# Shaping a minibinder for a MaoC family dehydratase domain

Our target was a MaoC family dehydratase N-terminal domain-containing protein from Bacillaceae.

Target sequence: MKVEITHHYKPFEIERGKIKTFAKVLGLKNPIYYSQEEAQQNGYRDVVTPPTFPTVIEYSNDRDLYQLFDRLQLHPEQVLHGEQSYEYLEEICAGDTITATLTVERVEEKRSMTFYYLKTVYRNQLNKLTVICRSTLIKIP

Starting minibinder: LLLSLKKLIVNPSPDDNKPTPMDFYIAMAYGMILKELPPSASPEESAAVIEAQAEDFQEAKGEGDKEILMRAFEAVLEEVEKLKQ

Predicted structure:
């Protein structure tokens, strides 16, 4: 029986400046990423995070993915990233405090490879589910 | 972590942009930079952190899409420098 592995990330404060910088790096032009007024006119609470922002949260955390690799006894040079998905249930906006929990949902051994199916759930300061991310990691020999 | 991502799905997206694997790598690079930057980092401190991370990653990675990650780090560095002026 495999024991379920859970990894908790440290809370992350969503700052408007970090959203703006990320949006500019991505080349996004929609004012919902830059202007509070424009975002609110489009139905958002404040400037909204670009779609891949949960990955920013994950890699900026003190308890990053490499700590998970240690717990799984994985060497980073042996790990391929297969798929990545983001399913949004609520927007993440400037002013939010986001917490996240990663669960290893399934581990599958196939030939010489091991497939790790990861689910990361992000919640805001009201404990509302905002985005569910799924990643497939593949350990190779 | 090898940079092998081929399939990225976002549902729904706030606008009709179509995120690509590069958008994931840029997010990864930006997150890694934010993790190492002190809250009051000067432009010089920011550049030093970014360059050190890019060098360490390139040296440790051994293979894969080094060009892609270097492009992501360079893009993030350029924008961070503008905002700390």
């Amino acid at each position: 029986m495999k024991v379920e592995i859970t990894h908790h990330y440290k809370p992350f404060e969503i700052e408007r400046g970090k959203i703006k910088t990320f949006a500019k790096v991505l080349g996004l032009k929609n004012p919902i990423y830059y202007s509070q007024e424009e975002a609110q006119q489009n139905g958002y609470r404040d400037v909204v995070t670009p779609p891949t922002f949960p990955t920013v949260i994950e890699y900026s955390n003190d308890r990053d993915l490499y700590q998970l690799f240690d717990r799984l006894q994985l060497h980073p040079e042996q790990v391929l990233h297969g798929e990545q998905s983001y399913e949004y249930l609520e927007e993440i906006c400037a002013g939010d405090t986001i917490t996240a929990t990663l669960t290893v949902e399934r581990v599958e051994e196939k030939r010489s490879m091991t497939f790790y199916y990861l689910k990361t759930v992000y919640r805001n300061q009201l404990n509302k589910l905002t985005v569910i991310c799924r990643s497939t990691l593949i350990k190779i020999p | 972590l090898l940079l092998s991502l081929k399939k990225l799905i976002v549902n729904p997206s706030p606008d009709d942009n179509k995120p690509t694997p590069m958008d994931f790598y840029i997010a990864m690079a930006y997150g890694m930079i934010l993790k190492e930057l002190p809250p009051s980092a000067s432009p010089e401190e920011s550049a030093a952190v970014i360059e050190a991370q890019a060098e360490d990653f390139q040296e440790a990675k051994g293979e894969g899409d080094k060009e892609i990650l270097m492009r992501a780090f360079e893009a993030v560095l350029e924008e961070v420098e503008k905002l700390k002026q």

Every structure and binding outcome here was computed, not measured.

## The N-terminal loop and helix 1

Round 1 brought three mutations to the binder: p.Leu5Thr, p.Pro19Ser and p.Lys61His. The predicted grip on the target neither tightened nor loosened, so the starting design remained the current lead. In the N-terminal loop, Thr5 gained a hydrogen bond to target His81 but gave up leucine's packing against target Glu83 and Gln84. Ser19, in a later loop, only grazed target Pro51, where proline had rested. Gains and losses may have cancelled.

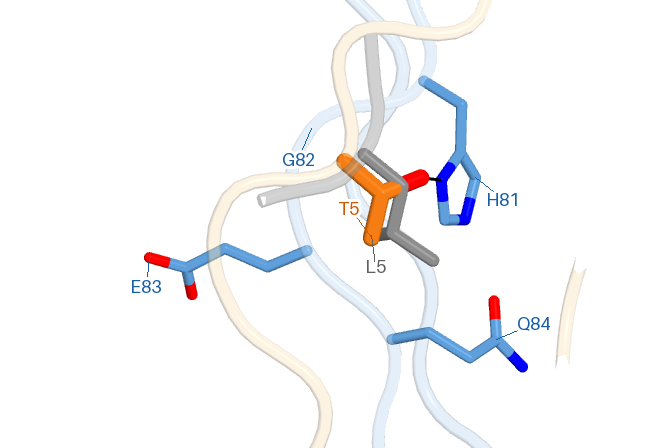
Here is p.Leu5Thr, with the old side chain in gray, the new one in orange, and target His81, Gly82, Glu83 and Gln84 in blue. The close-ups each come from a single predicted structure, whose polar contacts are dashed; the text goes by what most predictions agree on, which may be fewer bonds.

Round 2 combined p.Tyr30Ala, p.Gly31Ile and p.Ala60Lys: by prediction, a far poorer binder than the current lead, with no reliable placement on the target. Tyr30, on helix 1, had hydrogen-bonded to the backbone of target Lys18 and nestled against target Thr21, Phe22 and Val56. Removing that ring and enlarging the glycine next door were both plausible causes.

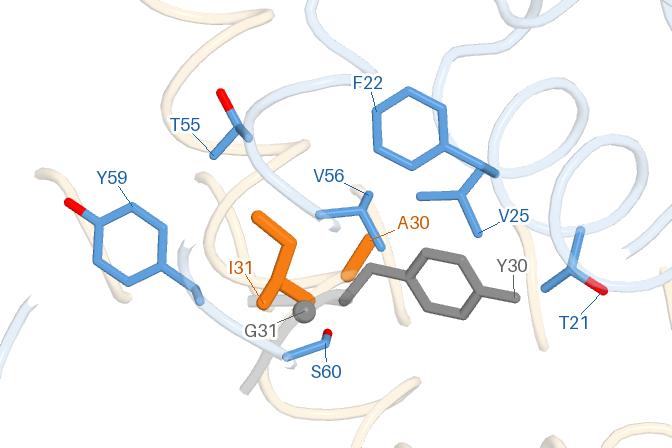
Mutations p.Tyr30Ala and p.Gly31Ile are shown with target Thr21, Phe22, Val56 and Tyr59.

In round 3, the variant with p.Ala27Trp and p.Gly31Lys was computed to bind far less strongly than the current lead. No trustworthy complex emerged. Binder Ala27 had been tucked against target Phe22, Thr52 and Thr55, and Gly31 lay one helical turn along, so large side chains on this face probably kept the helix from settling.

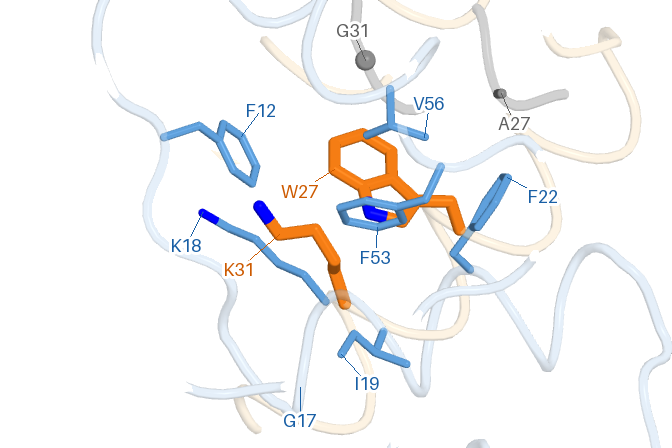
The p.Ala27Trp and p.Gly31Lys variant is laid onto the earlier design's pose, near target Phe12, Lys18, Phe22 and Val56.

Round 4 tried p.Pro19Tyr, p.Lys35Ser and p.Lys61His, and the modelled grip stayed about the same, leaving the current lead in place. Tyr19 kept contact with target Pro51 and reached target Leu28. On helix 1, Ser35 still touched target Ser60 but lost lysine's salt bridge to target Asp64. Either that bridge mattered little, or another change made up for it.

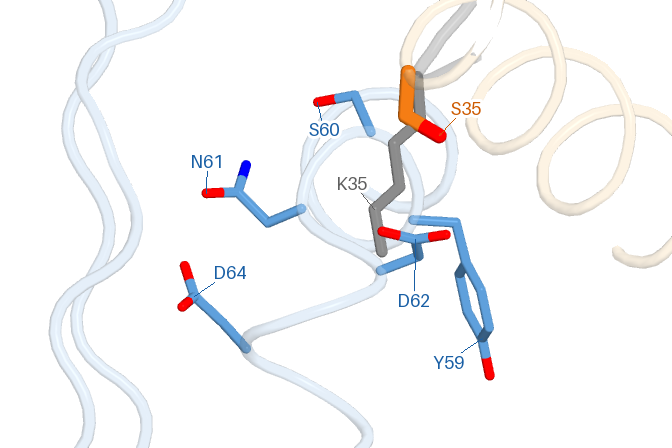
Mutation p.Lys35Ser appears beside target Ser60, Asn61 and Asp64.

Round 5 put p.Leu1Lys, p.Ala27Ile and p.Lys35Arg into the design: likely a far poorer binder, and one that could not be docked with confidence. Binder Leu1 had lain against target Phe69 and Val79, a greasy spot for a charged residue. But position 27 had also grown again, so the blame could not be assigned.

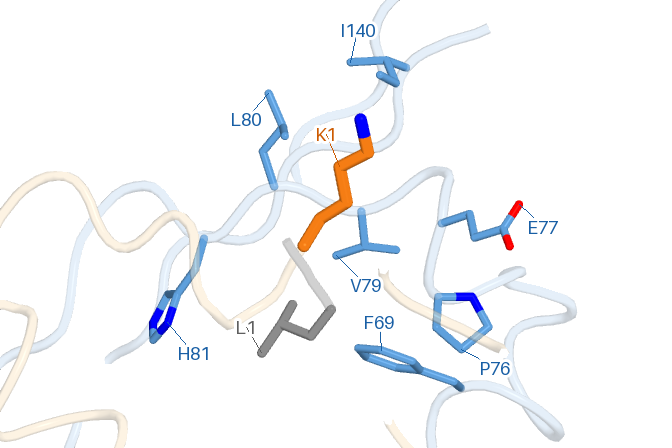
Mutation p.Leu1Lys is shown with target Phe69, Pro76 and Val79.

For round 6, with p.Leu2Val and p.Ile9Leu, binding was predicted to be about as strong as the current lead's, and neither mutation was kept. Val2 held on to target Val79 and Leu80 and added a backbone hydrogen bond to target His81. In the binder's strand, Leu9 preserved the pairing with target Gln84 and Tyr86. Such pairing runs through the backbone, which may explain the tolerance.

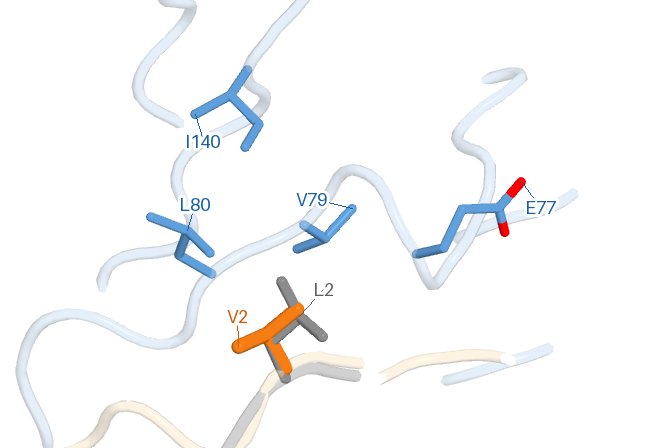
Mutation p.Leu2Val is drawn with target Glu77, Val79, Leu80 and Ile140.

Round 7 introduced p.Ala27Leu, p.Gly31Arg and p.Lys35Gln, and the predicted grip loosened sharply. There was no dependable bound structure to inspect. Tryptophan, isoleucine and leucine at binder position 27 had now all accompanied this result, suggesting a tight space, although none had been tested alone.

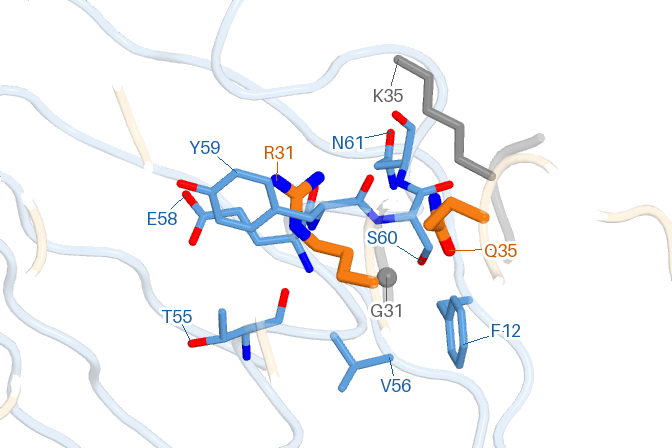
Mutations p.Lys35Gln and p.Gly31Arg are shown with the variant laid onto the earlier design's pose, near target Val56, Tyr59, Ser60 and Asn61.

Round 8 tested p.Gly31Gln by itself: by prediction, a poorer binder than the current lead. Glycine had only skimmed target Val56, Tyr59 and Ser60, whereas glutamine pressed against them and hydrogen-bonded to target Lys18. Yet binder Ile26 lost target Phe22, and binder Leu34 lost target Lys18. The added contacts apparently came at the expense of the fit along the helix.

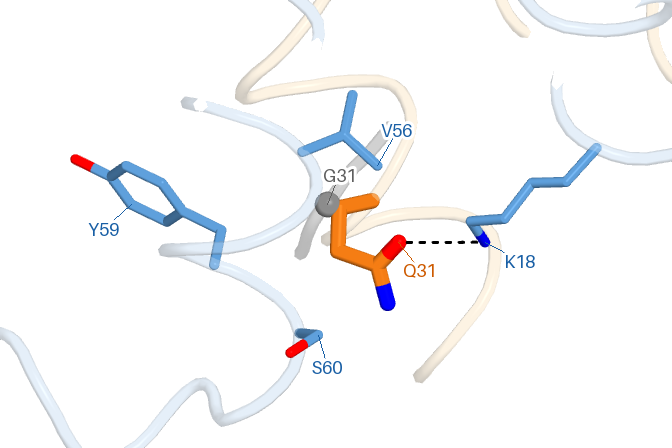
Mutation p.Gly31Gln sits among target Lys18, Val56, Tyr59 and Ser60.

## The loop after the strand and the start of helix 1

In round 9, the variant carrying p.Pro12Gly and p.Asp23Gly was computed to bind more strongly, and it became the current lead. Gly12 largely let go of target Tyr88, while binder Ser13 settled against that ring and target Pro51. On helix 1, Gly23 kept the backbone hydrogen bond to target Thr52 but lost the packing against target Leu26. Replacing a rigid proline may have let the loop lie better, though the pair was not separated here.

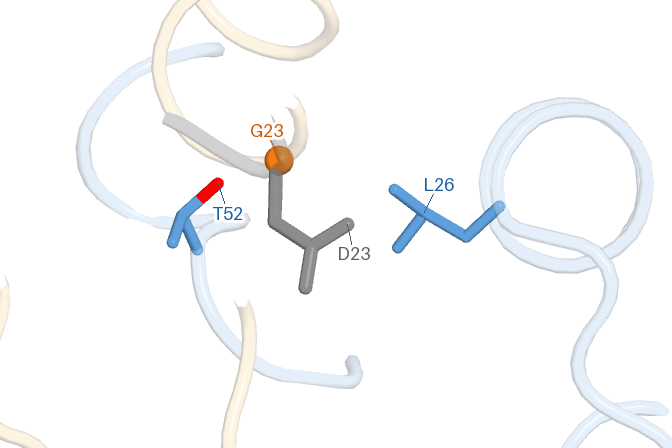
Mutation p.Asp23Gly is shown with target Leu26 and Thr52.

Round 10 added p.Ser13Gly, p.Asp56Leu and p.Ala75Arg, and the modelled grip loosened. Without its side chain, position 13 lost the newly won packing against target Pro51 and Tyr88. Neither Leu56 on helix 2 nor Arg75 on helix 3 found a lasting partner, and binder Val76 left target Val25. The cost could have come from the loop or the helices.

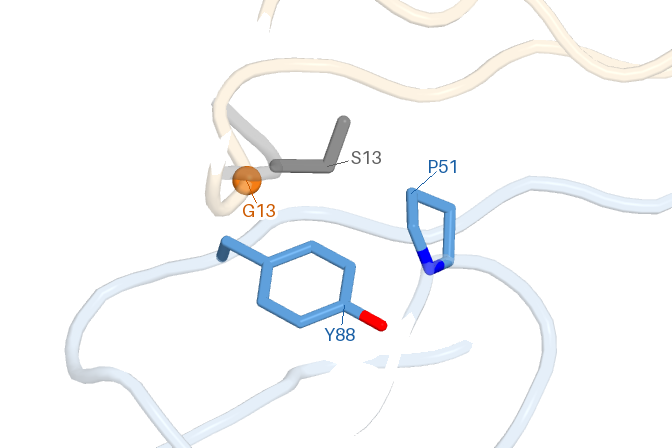
Mutation p.Ser13Gly appears beside target Pro51 and Tyr88.

Round 11 made one change, p.Ile26Leu: likely a poorer binder than the current lead, the prediction said. The new side chain still met target Val25 and Leu26 but no longer reached target Phe22, and binder Val10 and Asn17 came away from target Pro51. Leucine and isoleucine are the same size, so shape was the probable issue.

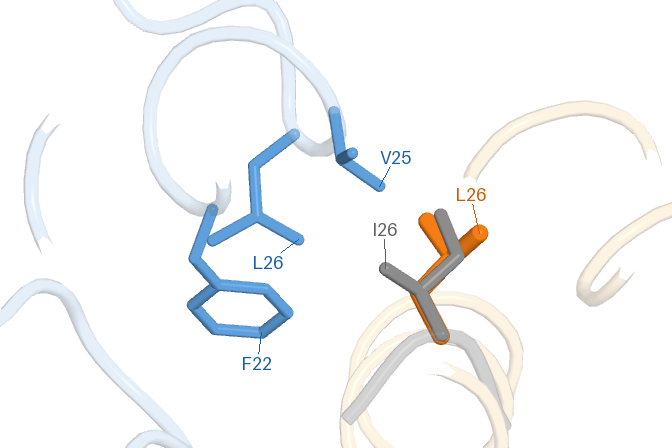
Binder mutation p.Ile26Leu is drawn with target Phe22, Val25 and Leu26.

Round 12 assessed p.Ser4Asn, p.Asp15Gly and p.Gly62Glu. This variant was predicted to bind far more strongly, and all three mutations passed into the current lead. The local contacts did not explain why. Asn4 stayed against target Leu80 but lost serine's hydrogen bond to target His81, Gly15 gave up hydrogen bonds to target Asn30 and Tyr33, and Glu62 made no persistent contact.

Elsewhere, though, Ile50 and Glu51 on the binder's helix 2 now met target Thr21, which helix 3 had touched in the starting design. That suggested a rearrangement of the helices, for which no single mutation could take credit. Binder Ile26 also lost target Phe22 here, so that contact alone was unlikely to explain round 11.

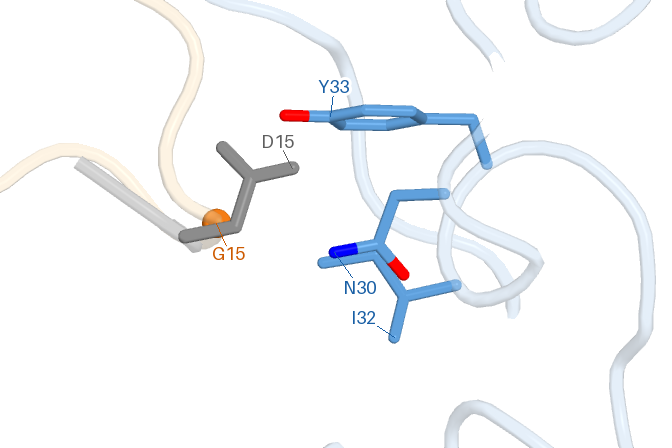
Mutation p.Asp15Gly is shown with target Asn30, Ile32 and Tyr33.

Round 13 restored an original residue with p.Gly23Asp. The predicted grip tightened, giving a new current lead. Glycine had by now been making only glancing contact, while aspartate recovered the packing against target Leu26 and the backbone hydrogen bond to target Thr52. Binder Leu1, meanwhile, left its site. So the gain in round 9 may have belonged to p.Pro12Gly, or the preference at position 23 may have changed with its surroundings.

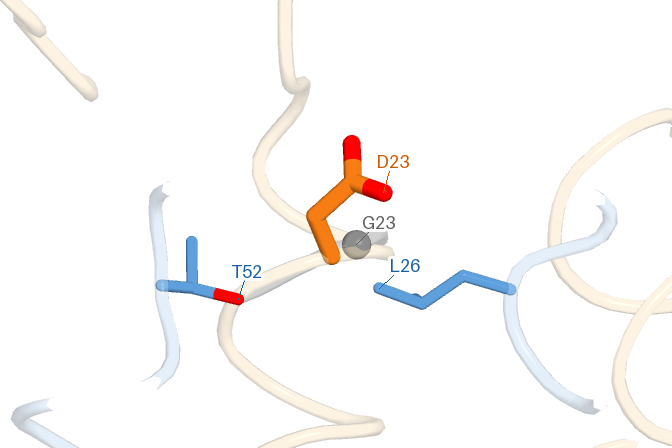
Mutation p.Gly23Asp appears with target Leu26 and Thr52.

## Helix 2, helix 1 and the paired strand

Round 14 placed p.Glu51His in the binder: by prediction, a far poorer binder than the current lead. Glu51 had hydrogen-bonded to target Thr21 and formed a salt bridge with target Lys24. Histidine, usually uncharged, held neither. The binder's N-terminal loop shifted too, with Asn4 and Lys6 losing hydrogen bonds to target His81.

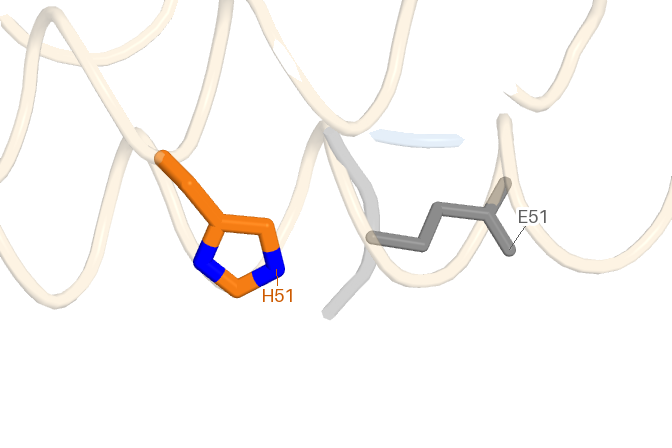
Mutation p.Glu51His is shown with the old binder laid onto the new pose and no target residue in range.

In round 15, the variant with p.Leu34Ile and p.Gln58Ile was computed to bind far less strongly. Ile34 retained target Lys18 and even added target Ser60. On helix 2, however, Ile58 could not replace glutamine's hydrogen bond to the backbone of target Lys24, and it also lost target Gly27. That made position 58 the likelier cause, without proving it.

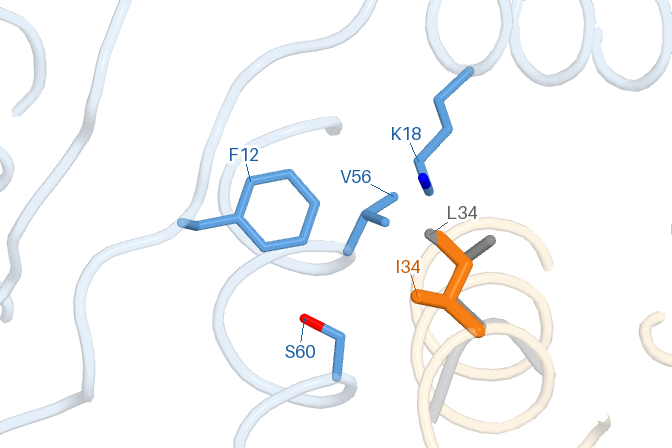
Mutation p.Leu34Ile is drawn with target Phe12, Lys18, Val56 and Ser60.

Round 16 tried p.Asn11Tyr. The modelled grip neither tightened nor loosened, and the mutation was left behind. Tyrosine preserved the strand's backbone hydrogen bonds to target Tyr86 and Tyr88 and added packing against target Glu87. As in round 6, the backbone seemed to matter more than the side chain.

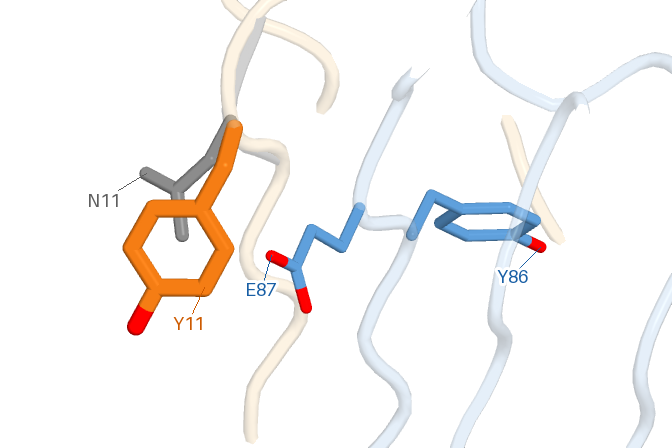
Mutation p.Asn11Tyr appears beside target Tyr86 and Glu87.

Round 17 tested p.Glu51Gln: expected to be a far poorer binder than the current lead. Glutamine has nearly glutamate's shape and can still form hydrogen bonds, yet it kept no stable contact with the target, and the N-terminal loop shifted again. Together with the histidine result, this pointed to the negative charge facing target Lys24 as the important feature.

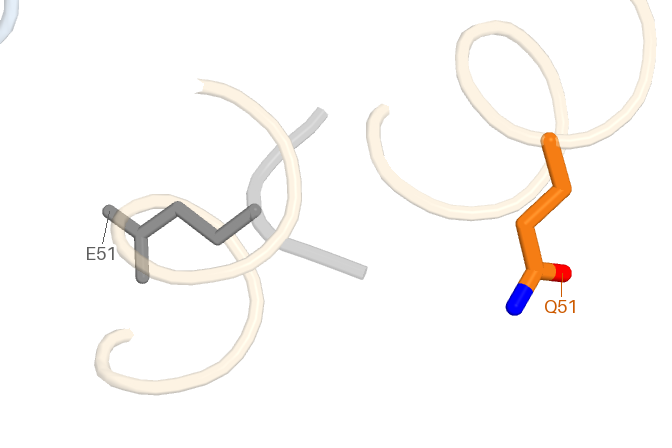
Mutation p.Glu51Gln is shown with the old binder laid onto the new pose and no target residue in range.

Round 18 combined p.Ile9His, p.Ile26Tyr and p.Met32Phe, and binding was predicted to be far weaker than the current lead's. His9 maintained the strand pairing, and Tyr26 added contact with target Val25, but Phe32 scarcely reached target Tyr59, where methionine had packed. The rigid rings may have fitted poorly along helix 1, though the contacts did not single out a cause.

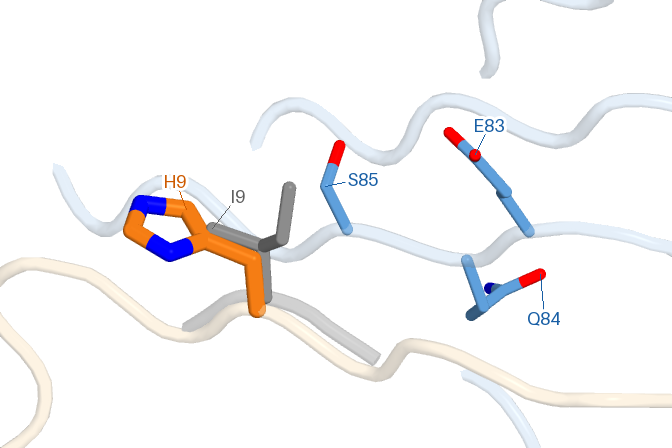
Mutation p.Ile9His is drawn with target Glu83, Gln84 and Ser85.

## The whole interface

The best design was the one from round 13. It carried p.Ser4Asn, p.Pro12Gly, p.Asp15Gly and p.Gly62Glu, had a confidently modelled interface, and was predicted to bind far better than the start.

Final sequence: LLLNLKKLIVNGSPGDNKPTPMDFYIAMAYGMILKELPPSASPEESAAVIEAQAEDFQEAKEEGDKEILMRAFEAVLEEVEKLKQ

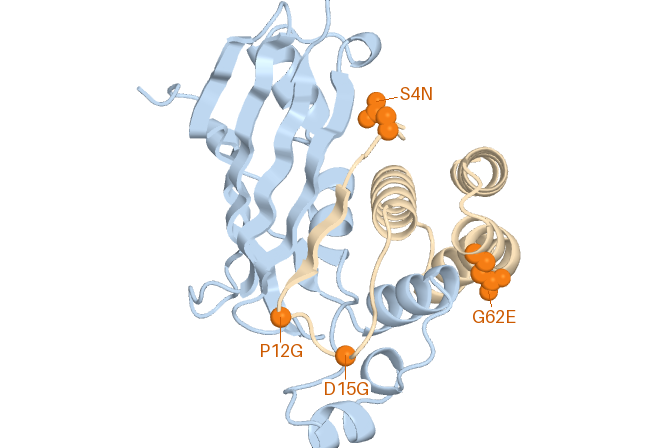
The whole final complex shows the target in pale blue, the binder in pale orange, and the side chains that differ from the start as orange spheres.

So what did this target want? The predictions favored an extended binder segment, from Lys6 to Asn11, pairing its backbone with the target between His81 and Tyr88, with some freedom of side chain at positions 9 and 11. In the following loop, they favored designs with glycine at 12 and 15 and serine at 13, although each was only tested alongside other changes.

On helix 1, they favored aspartate at 23 against target Leu26, isoleucine over leucine at 26, and very small residues at 27 and 31. The best design also kept aromatic Tyr30 against target Phe22 and flexible Met32 against target Tyr59. On helix 2, the clearest preference was for negatively charged Glu51 facing target Thr21 and Lys24, probably supported by a hydrogen-bond donor at 58.

The things to avoid, on these predictions, were bulk at binder positions 27 and 31, loss of the charge at 51 and, less certainly, removal of the ring at 30 or the amide at 58. Extra contacts at a mutated position were no guarantee of a predicted gain, since the rest of the interface still had to fit.